# Side-chain swaps in a nanobody against a bacterial UPF0033 domain-containing protein

The target was a bacterial UPF0033 domain-containing protein.

Target sequence: MTADATVDARGTLCPVPIIWAAEKMRSLQPGEVLEVLATDVAVLEDLPAWCSATGHAFLGFETELPVYRGYARHRP

Starting nanobody, numbered sequentially along the chain like the target: QVQLVESGGGSVQAGGSLRLSCAASGVISGIIVMGWFRQAPGKQREFVAAIGWRSGRTYYADSVKGRFTITRDNAKNTMYLQMDSLKPEDTAVYYCNALRLDPGYRGEEYWGQGTQVTVSS

A model of the two together, with the target as the first chain:
């Protein structure tokens, strides 16, 4: 999936991947896609939950284990 | 493939309490998050609360923080929303929501039919 920005949170633990995703998302425009790279399995729940809480669209993951590549679209 | 059934809605006076339930059935493996949204007449649907299905980590909208509590019972595949100190502005249809990952890690979203909550002054 093509992304407009990437946050590299590999090697970090909860809640760092989401903290960094939130920081980066503030620099994106509505409709733009953020890619989040993570190795902590908690991201599988934390990223979609964060999208629900913020209104960003959760698009899913593409995996190249041990890396989870999560995708979220900035809310309208 | 996933069915969500809400229950527990009703009418209550301000300051009262209600407990909502949402039971998930069908292909429930892969559910990663369940949550509650609400929609009042003439307004956009808004987030209320969510819970990570395996971790139990909870998330709340600021407007309900401290008054609402989301919990889950994994054995029954059921999520609950305890709503205390209810206000007239909490009046809305409350929808259960589930986020699932399929085997290819693609996200799927499911919604319940909604349950009415009415808070009178």
């Amino acid at each position: 999936m093509t992304a407009d920005a990437t946050v590299d949170a590999r090697g970090t633990l909860c809640p760092v991947p989401i903290i960094w995703a939130a920081e980066k998302m503030r620099s994106l425009q509505p409709g733009e896609v953020l890619e989040v790279l993570a190795t902590d399995v908690a991201v599988l729940e934390d990223l979609p939950a964060w999208c629900s809480a913020t209104g960003h669209a959760f698009l899913g993951f593409e995996t190249e284990l041990p890396v989870y590549r999560g995708y979220a679209r900035h809310r309208p | 493939q996933v069915q969500l059934v809400e229950s527990g809605g009703g009418s209550v006076q301000a300051g009262g309490s209600l407990r909502l339930s949402c039971a998930a059935s069908g292909v429930i493996s892969g559910i990663i998050v369940m949550g509650w949204f609400r929609q009042a007449p003439g307004k956009q649907r808004e987030f209320v609360a969510a819970i990570g299905w395996r971790s139990g980590r909870t998330y709340y909208a600021d407007s309900v923080k401290g008054r609402f509590t989301i919990t889950r019972d994994n054995a029954k595949n059921t999520m609950y929303l305890q709503m205390d100190s209810l206000k007239p502005e909490d009046t809305a249809v409350y929808y259960c929501n589930a986020l699932r990952l399929d085997p290819g890690y693609r996200g799927e979203e499911y919604w319940g039919q909604g349950t009415q909550v009415t808070v009178s002054s």

All structures were predicted, and every statement about binding was inferred from them rather than measured.

## 1. Design with S55N

The swap S55N in CDR2 was predicted to diminish binding sharply. In the starting design, the first incumbent, Ser55 hydrogen-bonded through both backbone and side chain to Glu45 on a target helix. The variant could not be placed reliably on the target. Asparagine is also polar, but its longer reach may not have suited a geometry that fitted serine's hydroxyl.

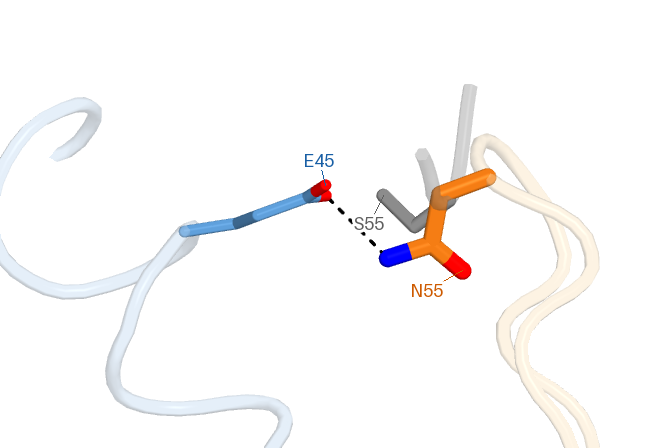
S55N beside target Glu45, with the old side chain in gray, the new one in orange and the target in blue. The close-ups each come from a single predicted structure, whose polar contacts are dashed; the text goes by what most predictions agree on, which may be fewer bonds.

## 2. Design with V33A, W53V and L99Q

Together, V33A, W53V and L99Q gave a large predicted loss. The binder's Val33 (CDR1) had rested against target Glu45, Pro48 and Ala49, its Trp53 (CDR2) had made a backbone hydrogen bond to Glu45, and its Leu99 (CDR3) had touched Pro48. No dependable complex emerged. Each swap removed nonpolar surface, but their effects could not be separated.

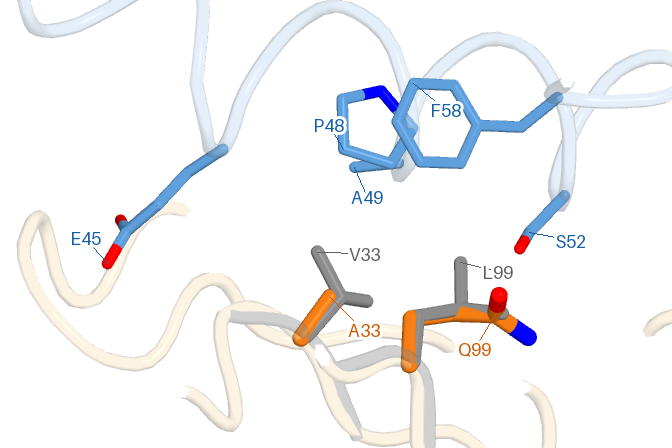
V33A and L99Q on the incumbent's pose, with target Glu45, Pro48, Ala49, Ser52 and Phe58.

## 3. Design with R54S, S55D and Y59G

The CDR2 swaps R54S, S55D and Y59G were predicted to diminish binding greatly, and left the pose uncertain. In the incumbent, Arg54 and Ser55 hydrogen-bonded to target Glu45, while Tyr59 bonded to target Asp46 and lay against Ala49. Removing a positive charge and adding a negative one beside these acidic residues was plausibly unfavorable, as was deleting the ring.

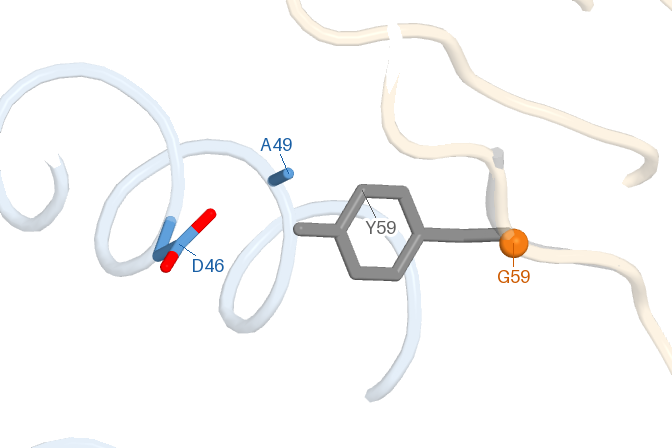
Y59G on the incumbent's pose, with target Asp46 and Ala49.

## 4. Design with I32L

A large predicted loss followed I32L in CDR1. The binder's Ile32 had touched both Pro48 on the target helix and Phe58 on a strand, whereas the leucine variant found no convincing placement. These side chains are isomers, so shape probably mattered: isoleucine branches at the β-carbon, next to the backbone, and leucine one carbon further out.

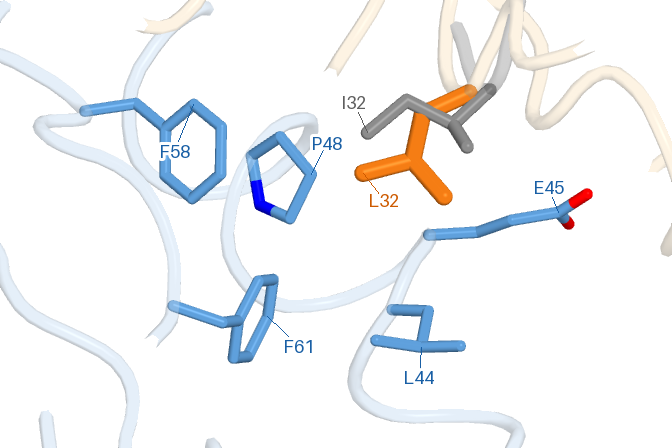
I32L on the incumbent's pose, with target Leu44, Glu45, Pro48, Phe58 and Phe61.

## 5. Design with V33P, S55G and G107K

Combining V33P, S55G and G107K was predicted to diminish binding severely, and no trustworthy pose remained. Proline constrained the binder's backbone where Val33 had met the target helix, and glycine removed the hydroxyl that had bonded to target Glu45. In CDR3, a long lysine replaced Gly107, which had only grazed target Phe58, Leu59 and Gly60. Any of these could have been responsible.

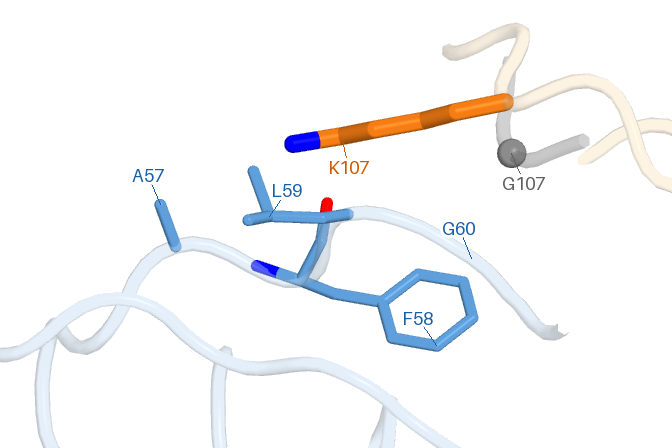
G107K on the incumbent's pose, with target Ala57, Phe58, Leu59 and Gly60.

## 6. Design with L101R

On its own, L101R in CDR3 brought a large predicted loss. The binder's Leu101 had nestled against the rings of target Phe58 and Phe61, and with arginine the binding mode became uncertain. This hydrophobic patch probably could not compensate for burying a charged group.

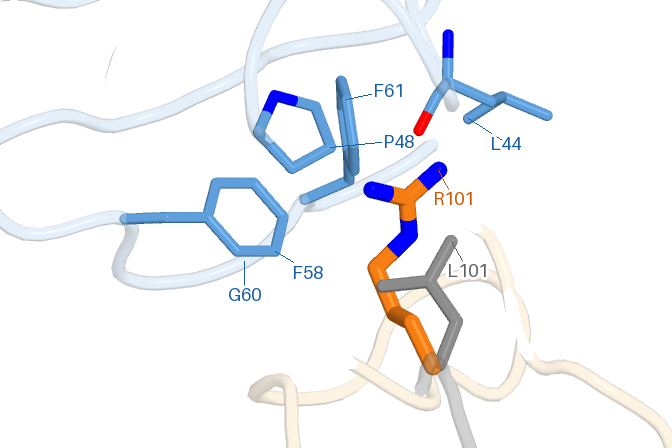
L101R on the incumbent's pose, with target Leu44, Pro48, Phe58, Gly60 and Phe61.

## 7. Design with G52Q, R57A and Y105V

With G52Q, R57A and Y105V, the predicted loss was again large and no reliable complex formed. In CDR2, Gly52 had merely brushed target Glu45, and Arg57 had been marginally near target Cys14 and Asp46. Tyr105 in CDR3 had done more, covering target Leu44, Phe61 and Thr63 and pairing its backbone with that of Phe61. Losing its ring was a plausible cause, though not an isolated one.

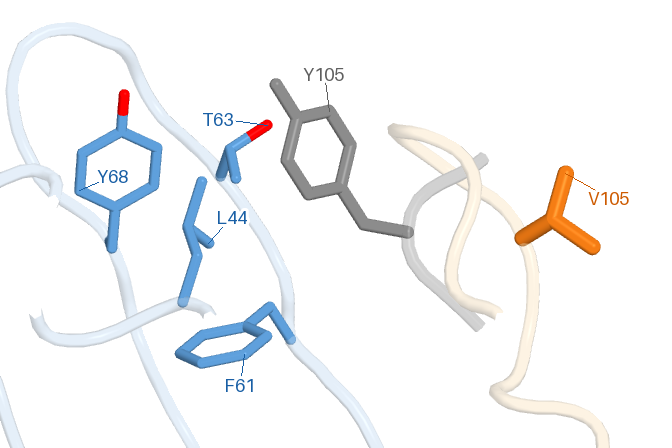
Y105V on the incumbent's pose, with target Leu44, Phe61, Thr63 and Tyr68.

## 8. Design with R54Y, G104V and Y105H

The swaps R54Y, G104V and Y105H were predicted to diminish binding substantially, leaving the pose unresolved. The binder's Arg54 had bonded to target Glu45 through its backbone, and Gly104 had skimmed target Phe61. Valine may have restricted the CDR3 loop at position 104, while histidine offered a smaller, more polar ring than Tyr105 to the patch around target Leu44. The combination left the cause open.

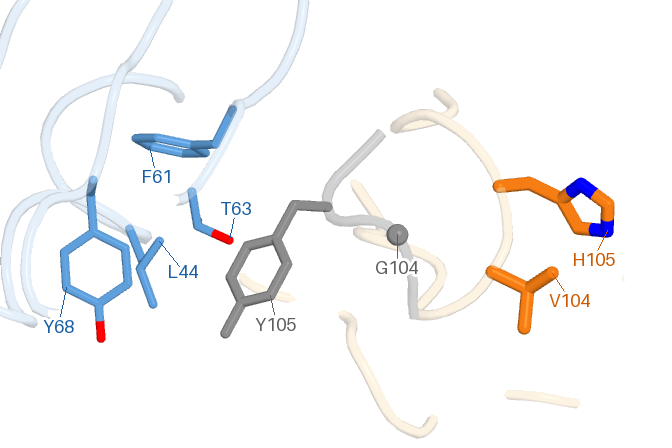
Y105H and G104V on the incumbent's pose, with target Leu44, Phe61, Thr63 and Tyr68.

## 9. Design with I32V

The swap I32V was predicted to boost binding, and this design became the incumbent. The binder's Val32 kept the contact with target Pro48, gave up Phe58 and reached Leu44 and Glu45. Elsewhere, its Leu101 gained target Leu44, while Val33 lost target Glu45 and Tyr59 lost its hydrogen bond to target Asp46. Valine retains the β-branch that leucine lacks, and its smaller size may have let CDR1 sit more comfortably on the helix.

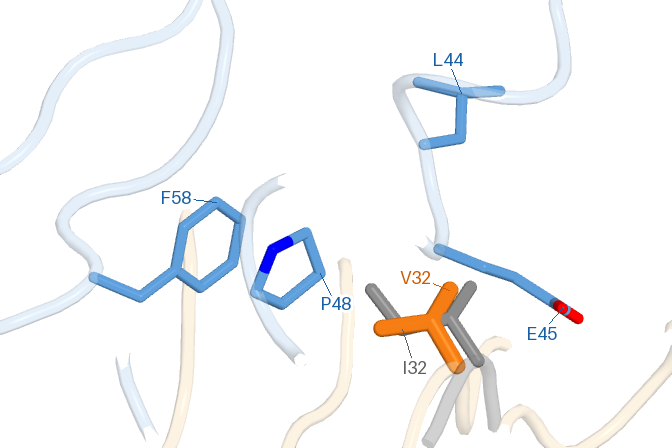
I32V with target Leu44, Glu45, Pro48 and Phe58.

## 10. Design with L99Q

Introduced alone into the new incumbent, L99Q produced a large predicted loss. The binder's Leu99 had leaned on target Pro48, and the glutamine variant could not be docked with confidence. In this background, a polar amide apparently did not make up for that nonpolar contact.

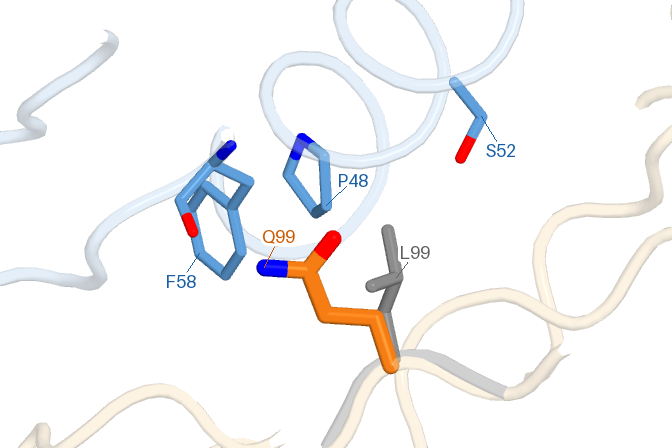
L99Q on the incumbent's pose, with target Pro48, Ser52 and Phe58.

## 11. Design with V32N

V32N was predicted to diminish binding steeply and yielded no credible pose. The binder's Val32 had fitted against target Leu44, Glu45 and Pro48. Asparagine is similar in size but polar and without a β-branch, which supported the inference that this site preferred a compact, β-branched hydrocarbon.

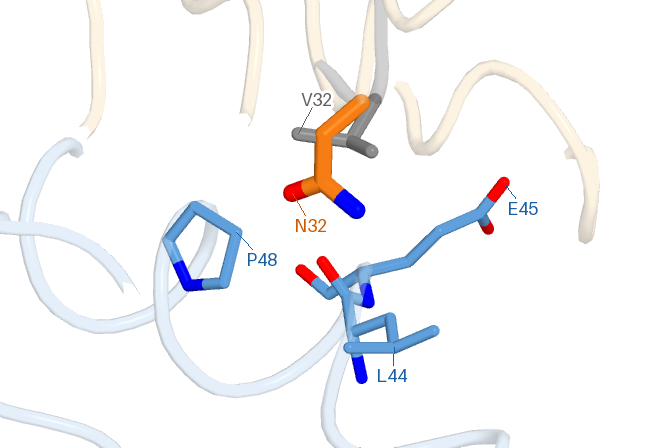
V32N on the incumbent's pose, with target Leu44, Glu45 and Pro48.

## 12. Design with Y105W

A predicted gain came from Y105W, which was carried forward with Val32. The binder's Trp105 preserved the contacts with target Leu44, Phe61 and Thr63 and the backbone bond to Phe61, and extended to Tyr68. The broader indole probably covered this patch more fully, consistent with the losses in designs carrying valine or histidine here. Meanwhile, the binder's Tyr59 recovered its bond to target Asp46, although Val32 lost target Glu45 and Leu101 lost target Leu44.

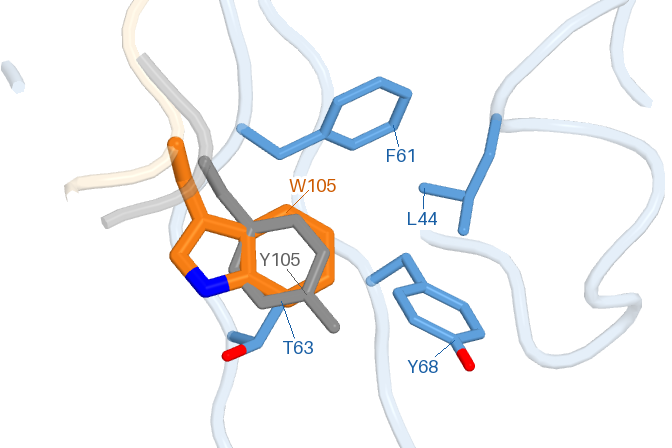
Y105W with target Leu44, Phe61, Thr63 and Tyr68.

## 13. Design with L99F

For L99F, the predicted loss was large. The binder's Phe99 still touched target Pro48, as leucine had, and also reached target Phe58, so the contacts did not explain the result. The rigid ring may have been too bulky for this position.

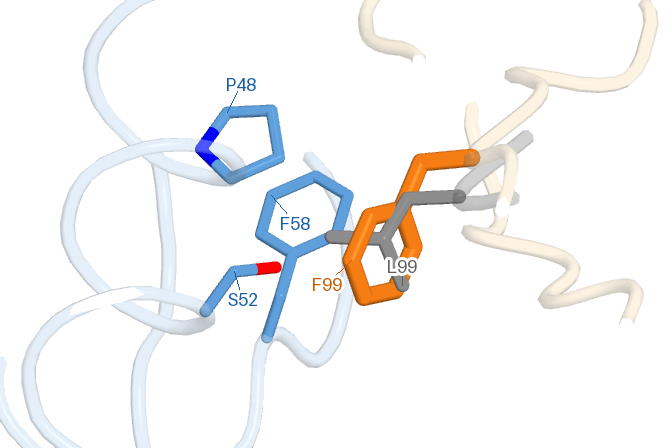
L99F with target Pro48, Ser52 and Phe58.

## 14. Design with W53K

The swap W53K was predicted to diminish binding, though less drastically. The binder's Lys53 kept the backbone hydrogen bond to target Glu45, but its positive charge formed no salt bridge there. The unchanged contact offered no explanation; tryptophan may have helped support the shape of CDR2.

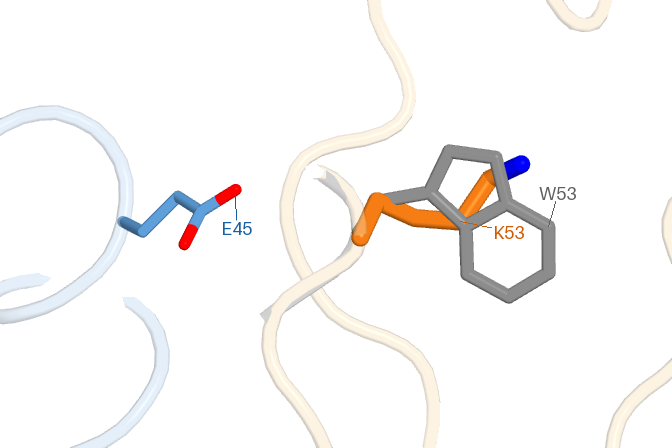
W53K with target Glu45.

## 15. Design with V32R, G52H and W105K

A large predicted loss accompanied V32R, G52H and W105K, and the variant had no well-defined placement. Charged side chains replaced both the binder's Val32, on target Pro48, and its Trp105, on target Leu44, Phe61, Thr63 and Tyr68. Histidine added bulk where Gly52 had lain near target Glu45. Charge on the nonpolar patches was a likely problem, but no swap was tested separately.

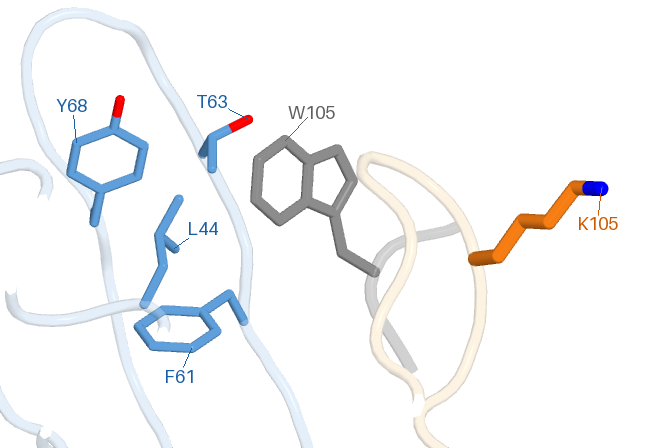
W105K on the incumbent's pose, with target Leu44, Phe61, Thr63 and Tyr68.

## 16. Design with L99I

Predicted binding was essentially unchanged by L99I, and the incumbent kept leucine. The binder's Ile99 retained target Pro48 and added Phe58, while Val32 regained target Glu45. Since phenylalanine had touched the same residues at a heavy cost, size and shape seemed to matter more at position 99 than simply reaching target Phe58.

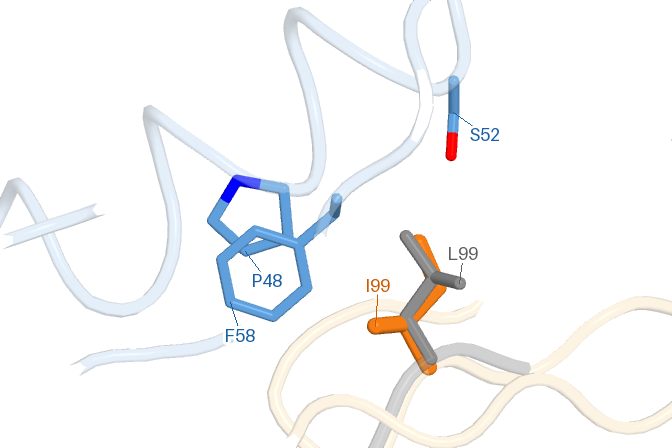
L99I with target Pro48, Ser52 and Phe58.

## 17. Design with Y59F, L99Q and G107A

Together, Y59F, L99Q and G107A were predicted to boost binding, and all were retained. The binder's Phe59 stayed on target Ala49 but, lacking a hydroxyl, no longer bonded to Asp46, against which the binder's Arg57 now settled. Gln99 exchanged target Pro48 for contact with Phe58 and a hydrogen bond to Ser52. Ala107 kept the backbone bond to target Leu59 that glycine made in the incumbent, and added packing against Phe58 and Leu59.

Glutamine at position 99 had given a large predicted loss in design 10, before Trp105, Phe59 and Ala107 were present. Its acceptance here suggested a dependence on context, perhaps a better-seated CDR3 that let the amide find a partner. No individual swap could be credited.

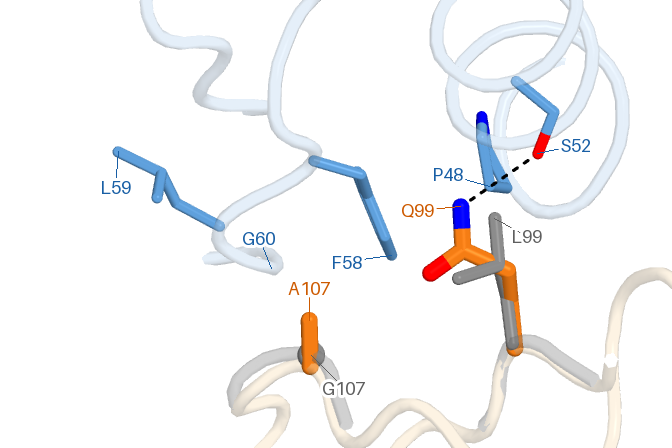
G107A and L99Q with target Pro48, Ser52, Phe58, Leu59 and Gly60.

## The best design and the target's preferences

Design 17 was the best overall. It carried I32V, Y59F, L99Q, Y105W and G107A, with a confidently modelled interface and a large predicted gain over the start.

Final sequence: QVQLVESGGGSVQAGGSLRLSCAASGVISGIVVMGWFRQAPGKQREFVAAIGWRSGRTFYADSVKGRFTITRDNAKNTMYLQMDSLKPEDTAVYYCNAQRLDPGWRAEEYWGQGTQVTVSS

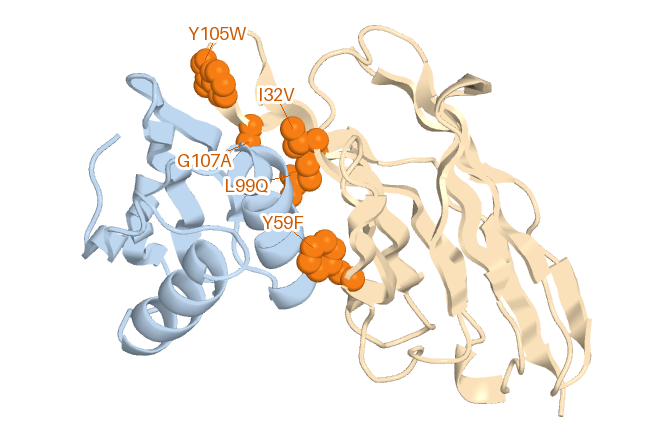
The whole final complex, with the target in pale blue, the binder in pale orange and side chains that differ from the start as orange spheres.

Along the target helix, the predictions favored small, β-branched valines at binder positions 32 and 33 against Pro48. The binder's Phe59 covered target Ala49, and its framework Phe37 and Phe47, never varied, rested on target Ser52, with Phe47 also meeting Ala53. The acidic part of the helix was served by CDR2: the backbone of residues 53 to 55 and the Ser55 hydroxyl bonded to target Glu45, and Arg57 formed a salt bridge with target Asp46. Tryptophan was preferred to lysine at binder position 53.

On the target strands, the predictions favored a hydrophobic leucine at binder position 101 against Phe58 and Phe61, and a large aromatic at 105 spanning Phe61, Thr63, Tyr68 and the helix's Leu44. Backbone bonds from binder residues 105 and 107 to target Phe61 and Leu59 secured CDR3, with a small alanine accommodated at 107. Position 99 accepted leucine or isoleucine, and glutamine only in the final combination.

The predictions disfavored leucine or asparagine at binder position 32, asparagine at 55, phenylalanine at 99 and arginine at 101. Combinations that put a smaller or charged side chain at 105 also fared poorly, arguing for keeping the target's nonpolar patches covered by closely fitting, uncharged groups.